The binder covers a patch of the target made of two neighbouring features: a stretch of strands joined by an acidic turn, and a loop bearing leucines and serines. The target is a DUF6916 domain-containing protein from Kangiella, possibly just one domain of it, and the binder is a 116-residue nanobody.

Target sequence: MTTLNQDIFKNSLNTQFSIQHADDKTQLTLIECSNLTSENVPDYERFSLIFESSDALLSQATYTLEHPAMGNQDLFLVPIHGDEKCFQYEAVINRKIDAA

Starting nanobody: QVQLQESGGGLVQAGGSLRLSCVASGRIPSNALFVWFRQAPGKERKFVAAIQLGVTAYAESVKGRFTISRDNAKNTVHLQMNSLKPEDTAVYYCHSFLRSRGESYWGKGTQVTVSS

A model of the two together, with the target as the first chain:
């Protein structure tokens, strides 16, 4: 069972995720994982993931991302940047911390 | 060989609206990417909105307030800006990119100033 905490994503920095959608496959590279956890919400871990892609622009939506270490994961991606080189997307994860 | 020209900028009070237009002087394929960027003095150019084949994307700061659209028949891209805030003050640039040919075009920009 893979726990989707910050550590698994930090260990996957600079690796590719893929989305299979219709006739195309979109490759996304995880380029940033930033801690956003608040002391005011101690039962939850909050972090931001930035993905980068040179493929066609994706709309804001939930996508199933495939990754060798994590399998299929549903992430809500919000486009936050675009230029001739790439598009960037943010996913924010709020995860209830399991009791040890 | 394509030239992009922005228009529709100006001075507006907070809460107001403006509609920017970007007209291309030559044919741009329907699958080209169009992006609006903005740049405040002394700041980096920031992404505002993009459209490609009817798919749109927005920066978080403008989502729900700005709308990008493309009229292929008129060779024009628009940015409808509603509920404007002083922090929207910037020069707005239209950019077009066709990856298959590496063709990149920029407009000269149009000033938008939002007074409080």

All structures and effects on binding here are computed by a model, and none is measured. Residues are numbered sequentially along each chain, not by an antibody scheme.

At the start, the nanobody's CDR2 meets the target loop: Q52 hydrogen-bonds to the backbone of L57, V55 rests on L57 and S59, and A57 on L57 and P79. In CDR3, F97, R99 and S104 converge on target E84, while L33 in CDR1 lies against target F87. The framework joins in, with F37 on target D83, F47 across target I80, H81 and G82, and K63 hydrogen-bonded to target Q60.

Every change is made in the nanobody. Each mutant is built on and compared with the reference, the best design so far, which is initially the starting sequence.

If V55I+T56A+Y58F is applied to CDR2, predicted binding goes up. I55 keeps the valine's partners, target L57 and S59, with an extra carbon to offer. A56 still grazes target L57 and now P79, and F58 brushes target I80 as well as P79. All three changes make the loop less polar, which plausibly suits these mostly greasy neighbours, though none can be credited individually. This mutant becomes the reference.

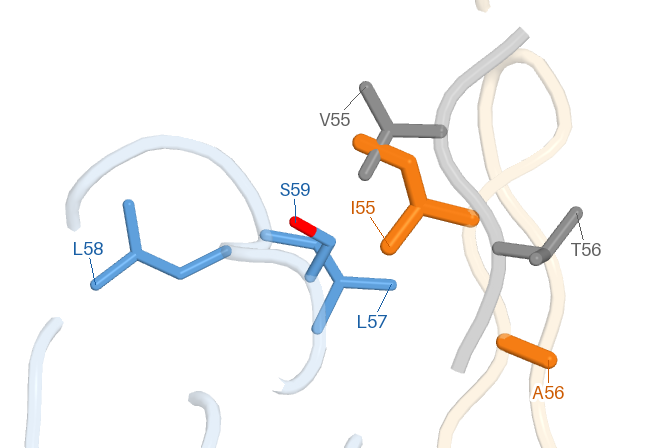
V55I and T56A near target L57, L58 and S59, with old side chains in gray, new ones in orange and target residues in blue. Each close-up shows one of several predicted models, with close polar atoms joined by dashes; the text counts only contacts that most of the models share.

Carrying R99I, the nanobody is probably a much weaker binder than the reference. R99, in CDR3, hydrogen-bonds to the backbone of target E84 and brings positive charge to an acidic turn. An isoleucine side chain can do neither, which may be why the model no longer places the nanobody with confidence.

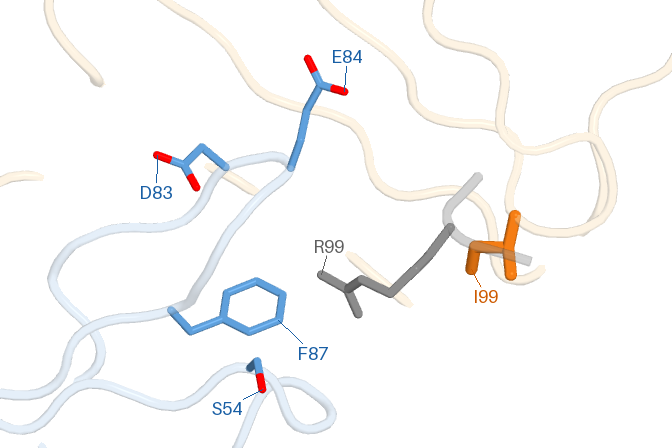
R99I laid onto the earlier pose, with target S54, D83, E84 and F87.

F97H is flagged for a large predicted loss of affinity. The phenyl ring of F97 lies against target E84, and with histidine there no reliable pose emerges. Even a glutamate has a nonpolar stem, and the smaller, more polar ring may cover it less well.

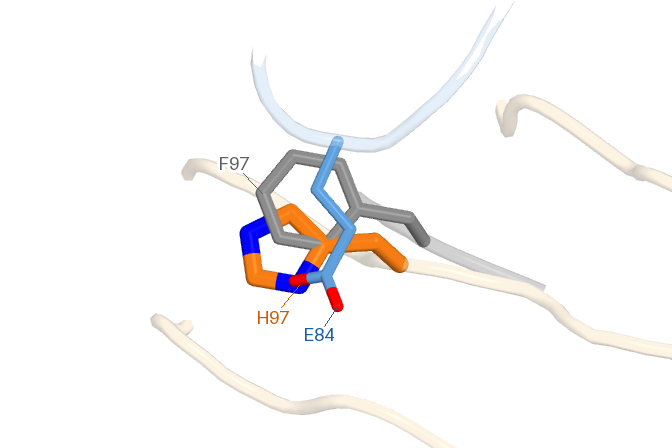
F97H laid onto the earlier pose, beside target E84.

With L33K in CDR1, binding is expected to fall sharply. In this reference L33 presses on target D83 and F87. A lysine might seem a good partner for the aspartate, yet the binding pose becomes uncertain. The likely cost is putting a long, charged side chain where nonpolar contact with F87 is needed.

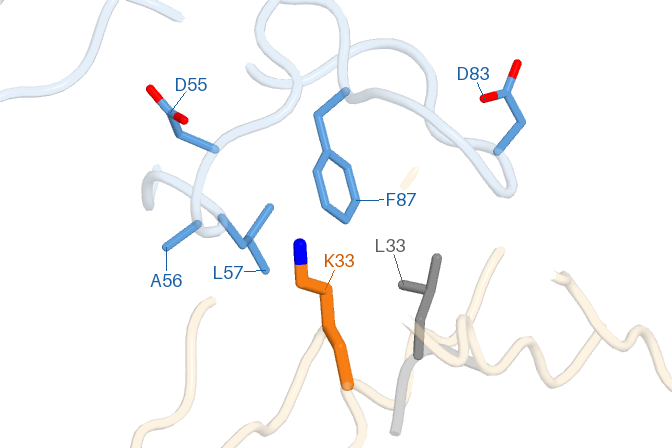
L33K among target D55, A56, L57, D83 and F87.

Carrying F97L, the binder is likely far weaker than the reference. Leucine preserves the hydrophobic character of the residue on target E84, but the model cannot settle on a complex. Together with the histidine result, this suggests that the size and flat face of phenylalanine matter.

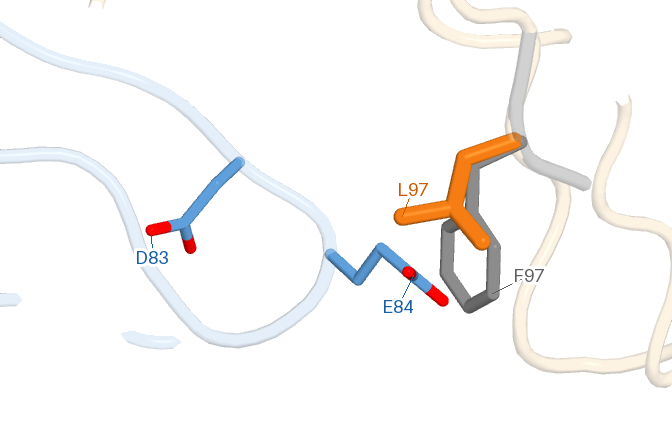
F97L laid onto the earlier pose, near target D83 and E84.

The pair H95L+F97Y draws a flag for a steep drop in computed affinity. In CDR3, H95 only skims target E84, while F97 sits against it. The mutant removes a potential hydrogen-bonding partner at one position and adds a hydroxyl at the other, and it has no dependable pose. Either change could be responsible.

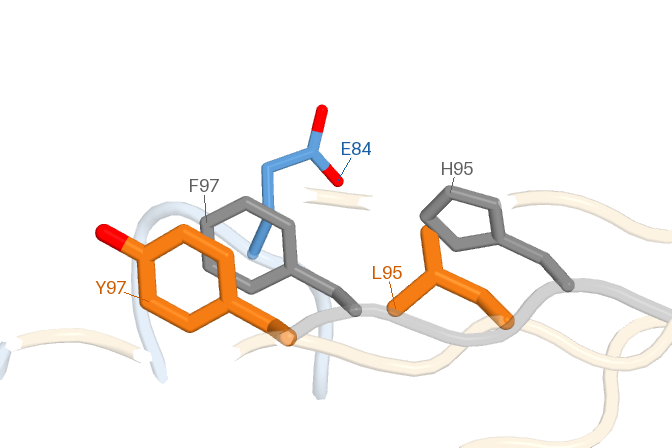
F97Y and H95L beside target E84.

If L33R+I55T+R99H is applied, modelled binding goes down heavily. Each CDR is disturbed: a charge replaces the leucine on target D83 and F87, a polar group replaces part of the isoleucine on target L57 and S59, and a shorter residue replaces the arginine that reaches the E84 backbone. No convincing complex forms, and although positions 33 and 99 have already proved sensitive, the blame cannot be divided.

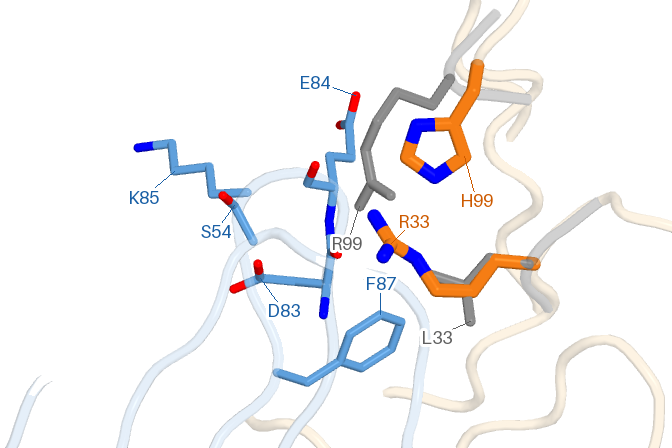
L33R and R99H laid onto the earlier pose, with target S54, D83, E84, K85 and F87.

Carrying Q52I, the nanobody is predicted to bind much more weakly. In this reference Q52 makes only glancing contact with target L57 and F87, so the contacts hardly explain why the pose turns unreliable. One clue is the starting design, where its amide hydrogen-bonds to the L57 backbone, an option isoleucine lacks.

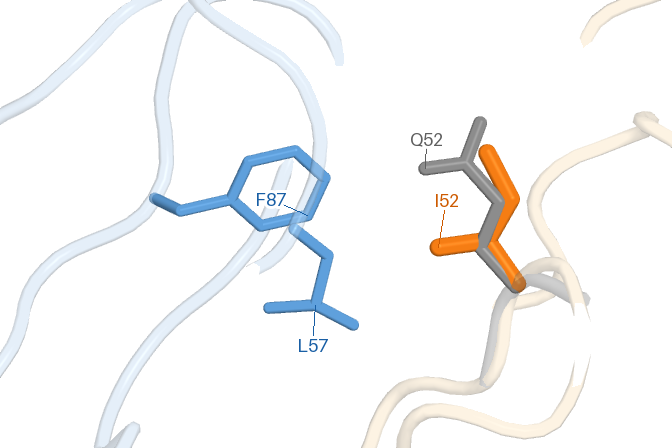
Q52I laid onto the earlier pose, near target L57 and F87.

P29A+L53R is flagged for a possible affinity gain. Neither position 29 in CDR1 nor position 53 in CDR2 touches the target consistently, before or after, so contacts do not account for the result. Removing a proline and exchanging a greasy side chain for a charged one might alter how the loops sit, but that is conjecture. Both changes pass into the new reference.

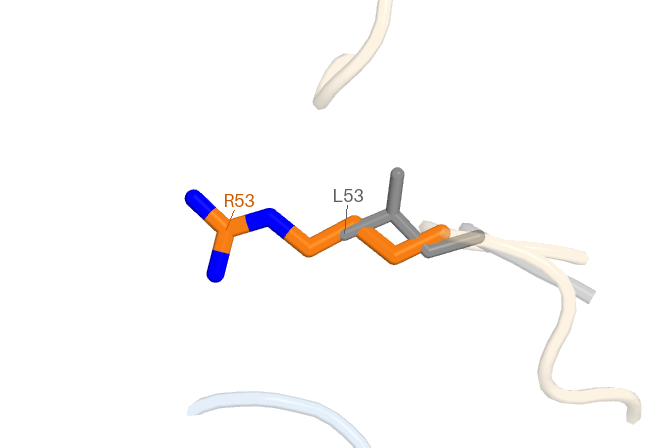
L53R, with no target residue close enough to be drawn.

With F58L+F97K, predicted binding falls a long way. F58 lightly touches target P79 and I80, and F97 leans on target E84. Both rings are gone, and the model loses confidence in the pose. Lysine could in principle pair with the glutamate, but any such attraction does not rescue this combination.

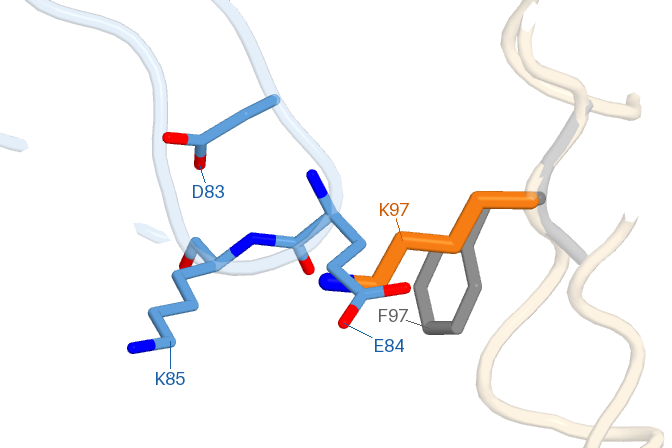
F97K laid onto the earlier pose, with target D83, E84 and K85.

Carrying L33V, the nanobody is probably a stronger binder than the reference. Leucine touches both target D83 and F87, whereas the shorter valine keeps only F87. Meanwhile the nanobody's F37 and F97 gain contact with D83, and R99 with target S54. Trimming this side chain while keeping it nonpolar seems to let its neighbours close in on the target. This mutant takes over as the reference.

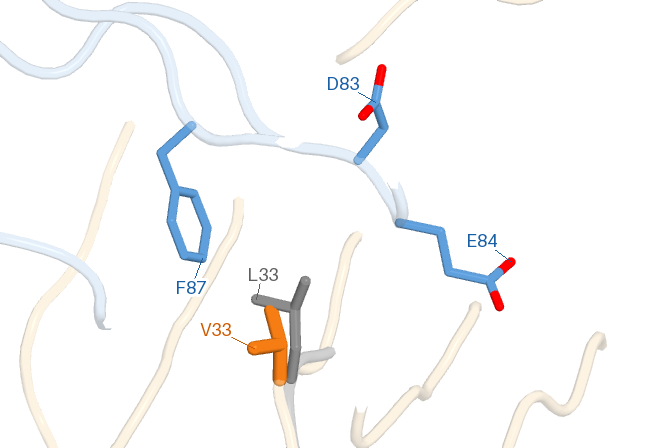
L33V near target D83, E84 and F87.

The flag on Q52M+H95K+F97Y is for a major predicted loss of affinity. In the current reference, Q52 hydrogen-bonds to the backbone of target L57, H95 hydrogen-bonds to and rests on target E84, and F97 covers both D83 and E84. Methionine gives up the amide, lysine changes the reach and shape of the group facing E84, and tyrosine adds a hydroxyl. No trustworthy pose remains, and the three effects cannot be separated.

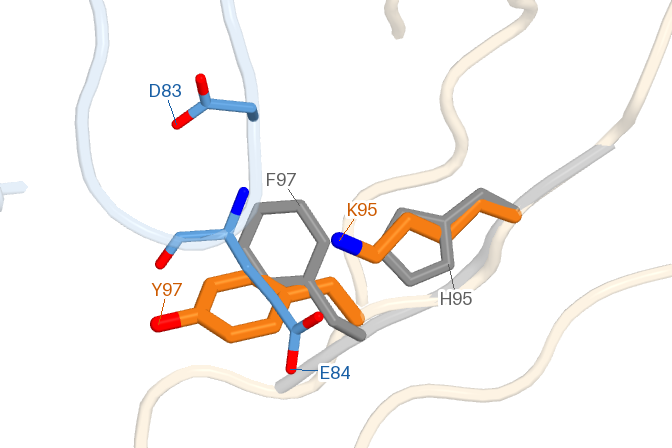
F97Y and H95K laid onto the earlier pose, beside target D83 and E84.

If R53K+A59G+F97K is applied, binding is expected to go down sharply. R53 has no regular partner on the target and A59, also in CDR2, just brushes target I80. F97K, which removes the ring from target D83 and E84, is therefore the main suspect for the uncertain pose, though it is not tested alone.

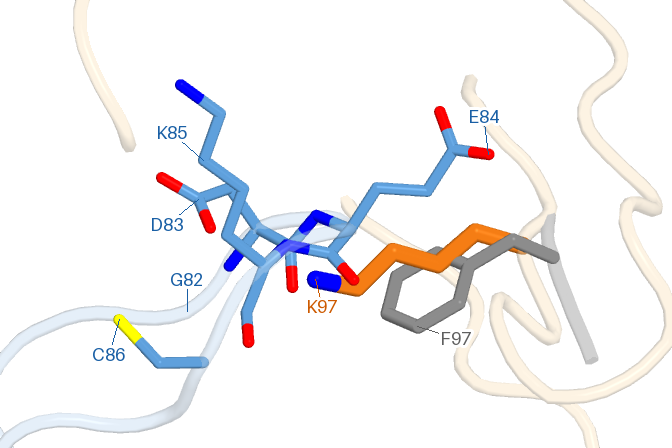
F97K laid onto the earlier pose, along target G82, D83, E84, K85 and C86.

Carrying I55L+F58L, the binder is likely much weaker than the reference. Here the model still yields a pose. L55 holds on to target L57 but loses S59, while L58 skims target P79 and I80 as the phenylalanine does. Leucine branches farther from the backbone than isoleucine, which may fit the target loop less well, but these modest contact differences only partly explain so large a drop.

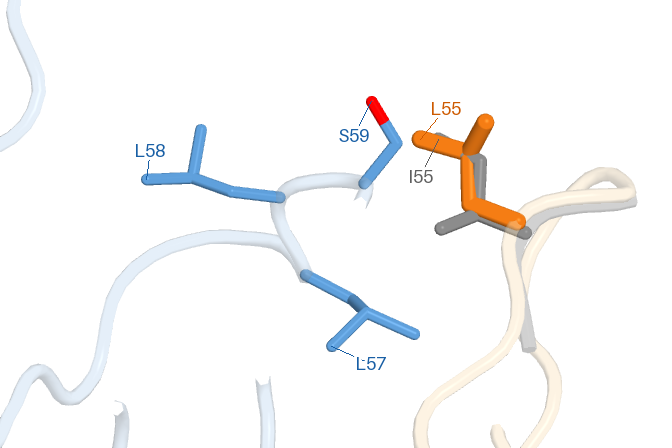
I55L beside target L57, L58 and S59.

Q52W is flagged for a severe fall in modelled affinity. The glutamine both rests on target L57 and hydrogen-bonds to its backbone, and with tryptophan the nanobody has no well-defined placement. The bulky ring probably cannot reproduce that geometry. As with isoleucine, more hydrophobic surface is no substitute for the slim amide.

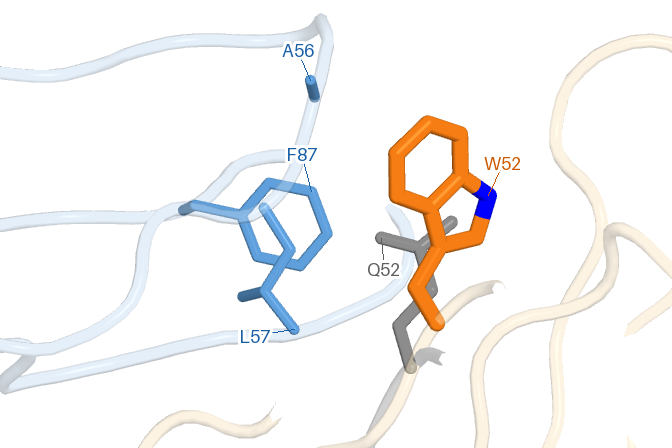
Q52W among target A56, L57 and F87.

With R53H+F97Y, predicted binding goes down. Position 53 remains without a steady target contact. Y97 keeps the packing on target D83 and E84 and even adds a hydrogen bond to the D83 backbone. Tyrosine can thus be accommodated, but an extra hydrogen bond does not guarantee a better design. The cost may lie in burying the hydroxyl or in losing R53.

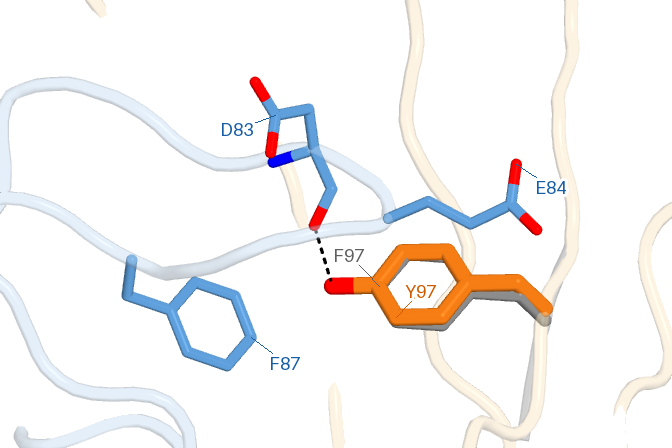
F97Y near target D83, E84 and F87.

Carrying I55T+F58L, the nanobody is probably a weaker binder than the reference. T55 touches target L58 in addition to L57 and S59, while the nanobody's L58 grazes only target P79, having lost I80. Elsewhere, F97 reaches target F87, and R99 hydrogen-bonds to the D83 backbone and leans on E84. These added contacts do not explain the decline, which may reflect the loss of nonpolar surface in CDR2.

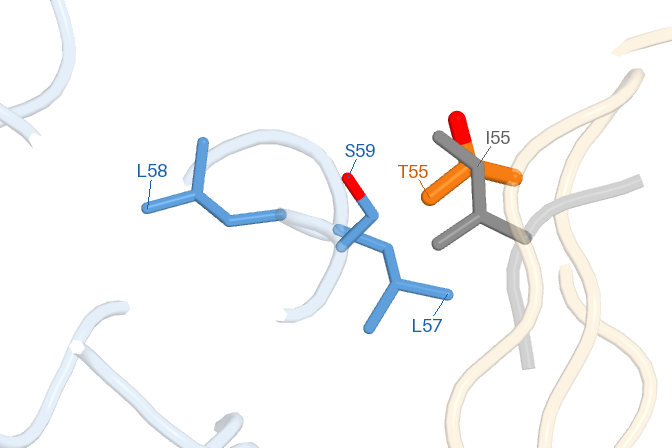
I55T beside target L57, L58 and S59.

F58L on its own is flagged for a possible affinity loss. Leucine makes the same faint contacts with target P79 and I80, so the ring may matter for something else, such as supporting CDR2. This change could account for the decline with I55T+F58L. The steeper fall with I55L+F58L then suggests an added penalty for leucine at 55, consistent with a preference there for branching next to the backbone.

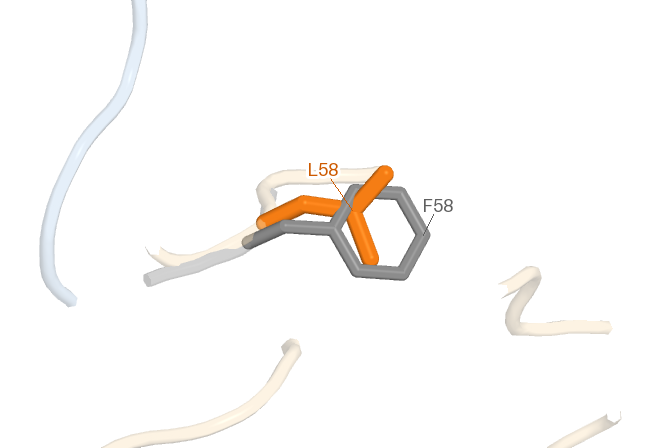
F58L, with no target residue near enough to be shown.

If F58T is applied, computed binding goes down. The small, polar threonine still brushes target P79 but no longer reaches I80. Taken with the leucine result, this suggests that a large aromatic side chain is useful here, even though it touches the target so lightly.

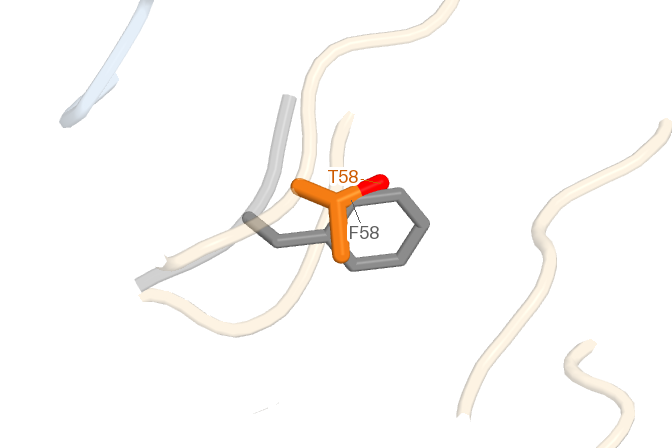
F58T, with no target residue close enough to appear.

The best design overall is the reference carrying P29A+L33V+L53R+V55I+T56A+Y58F. It is predicted to bind far better than the starting nanobody, and its interface is modelled with confidence.

Final nanobody: QVQLQESGGGLVQAGGSLRLSCVASGRIASNAVFVWFRQAPGKERKFVAAIQRGIAAFAESVKGRFTISRDNAKNTVHLQMNSLKPEDTAVYYCHSFLRSRGESYWGKGTQVTVSS

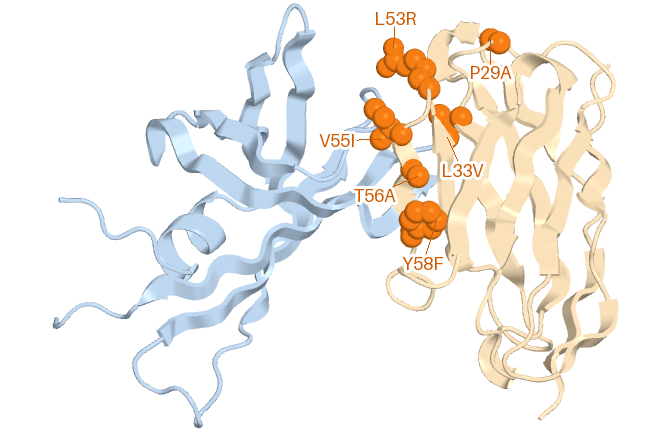
The whole final complex, with the target in pale blue, the nanobody in pale orange and side chains that differ from the start as orange spheres.

At the target's acidic turn, the predictions favor a ring for packing, surrounded by hydrogen-bonding partners. The nanobody's F97 covers D83 and E84, H95 and S104 hydrogen-bond to E84, and R99 bonds to the backbones of E84 and S54. Every mutant that alters position 95, 97 or 99 fares worse, although 95 is never changed alone. Next to target F87, position 33 does best with a small nonpolar residue, valine, and poorly with a positive charge despite the nearby acids.

Along the target's leucine-bearing loop, the predictions favor glutamine at 52 for the L57 backbone and isoleucine at 55 for L57 and S59. They also favor phenylalanine over leucine or threonine at 58, near target P79 and I80. A29, R53 and A56 arrive in successful combinations, with their individual worth unresolved. The nanobody's F37, F47, A57 and K63 complete the interface but, like S104, go untested.

The things to avoid, on these predictions, are trading the ring at 97 for a smaller or charged side chain, putting hydrophobic residues in place of Q52 or R99, and assuming that a similar residue or an extra contact must help.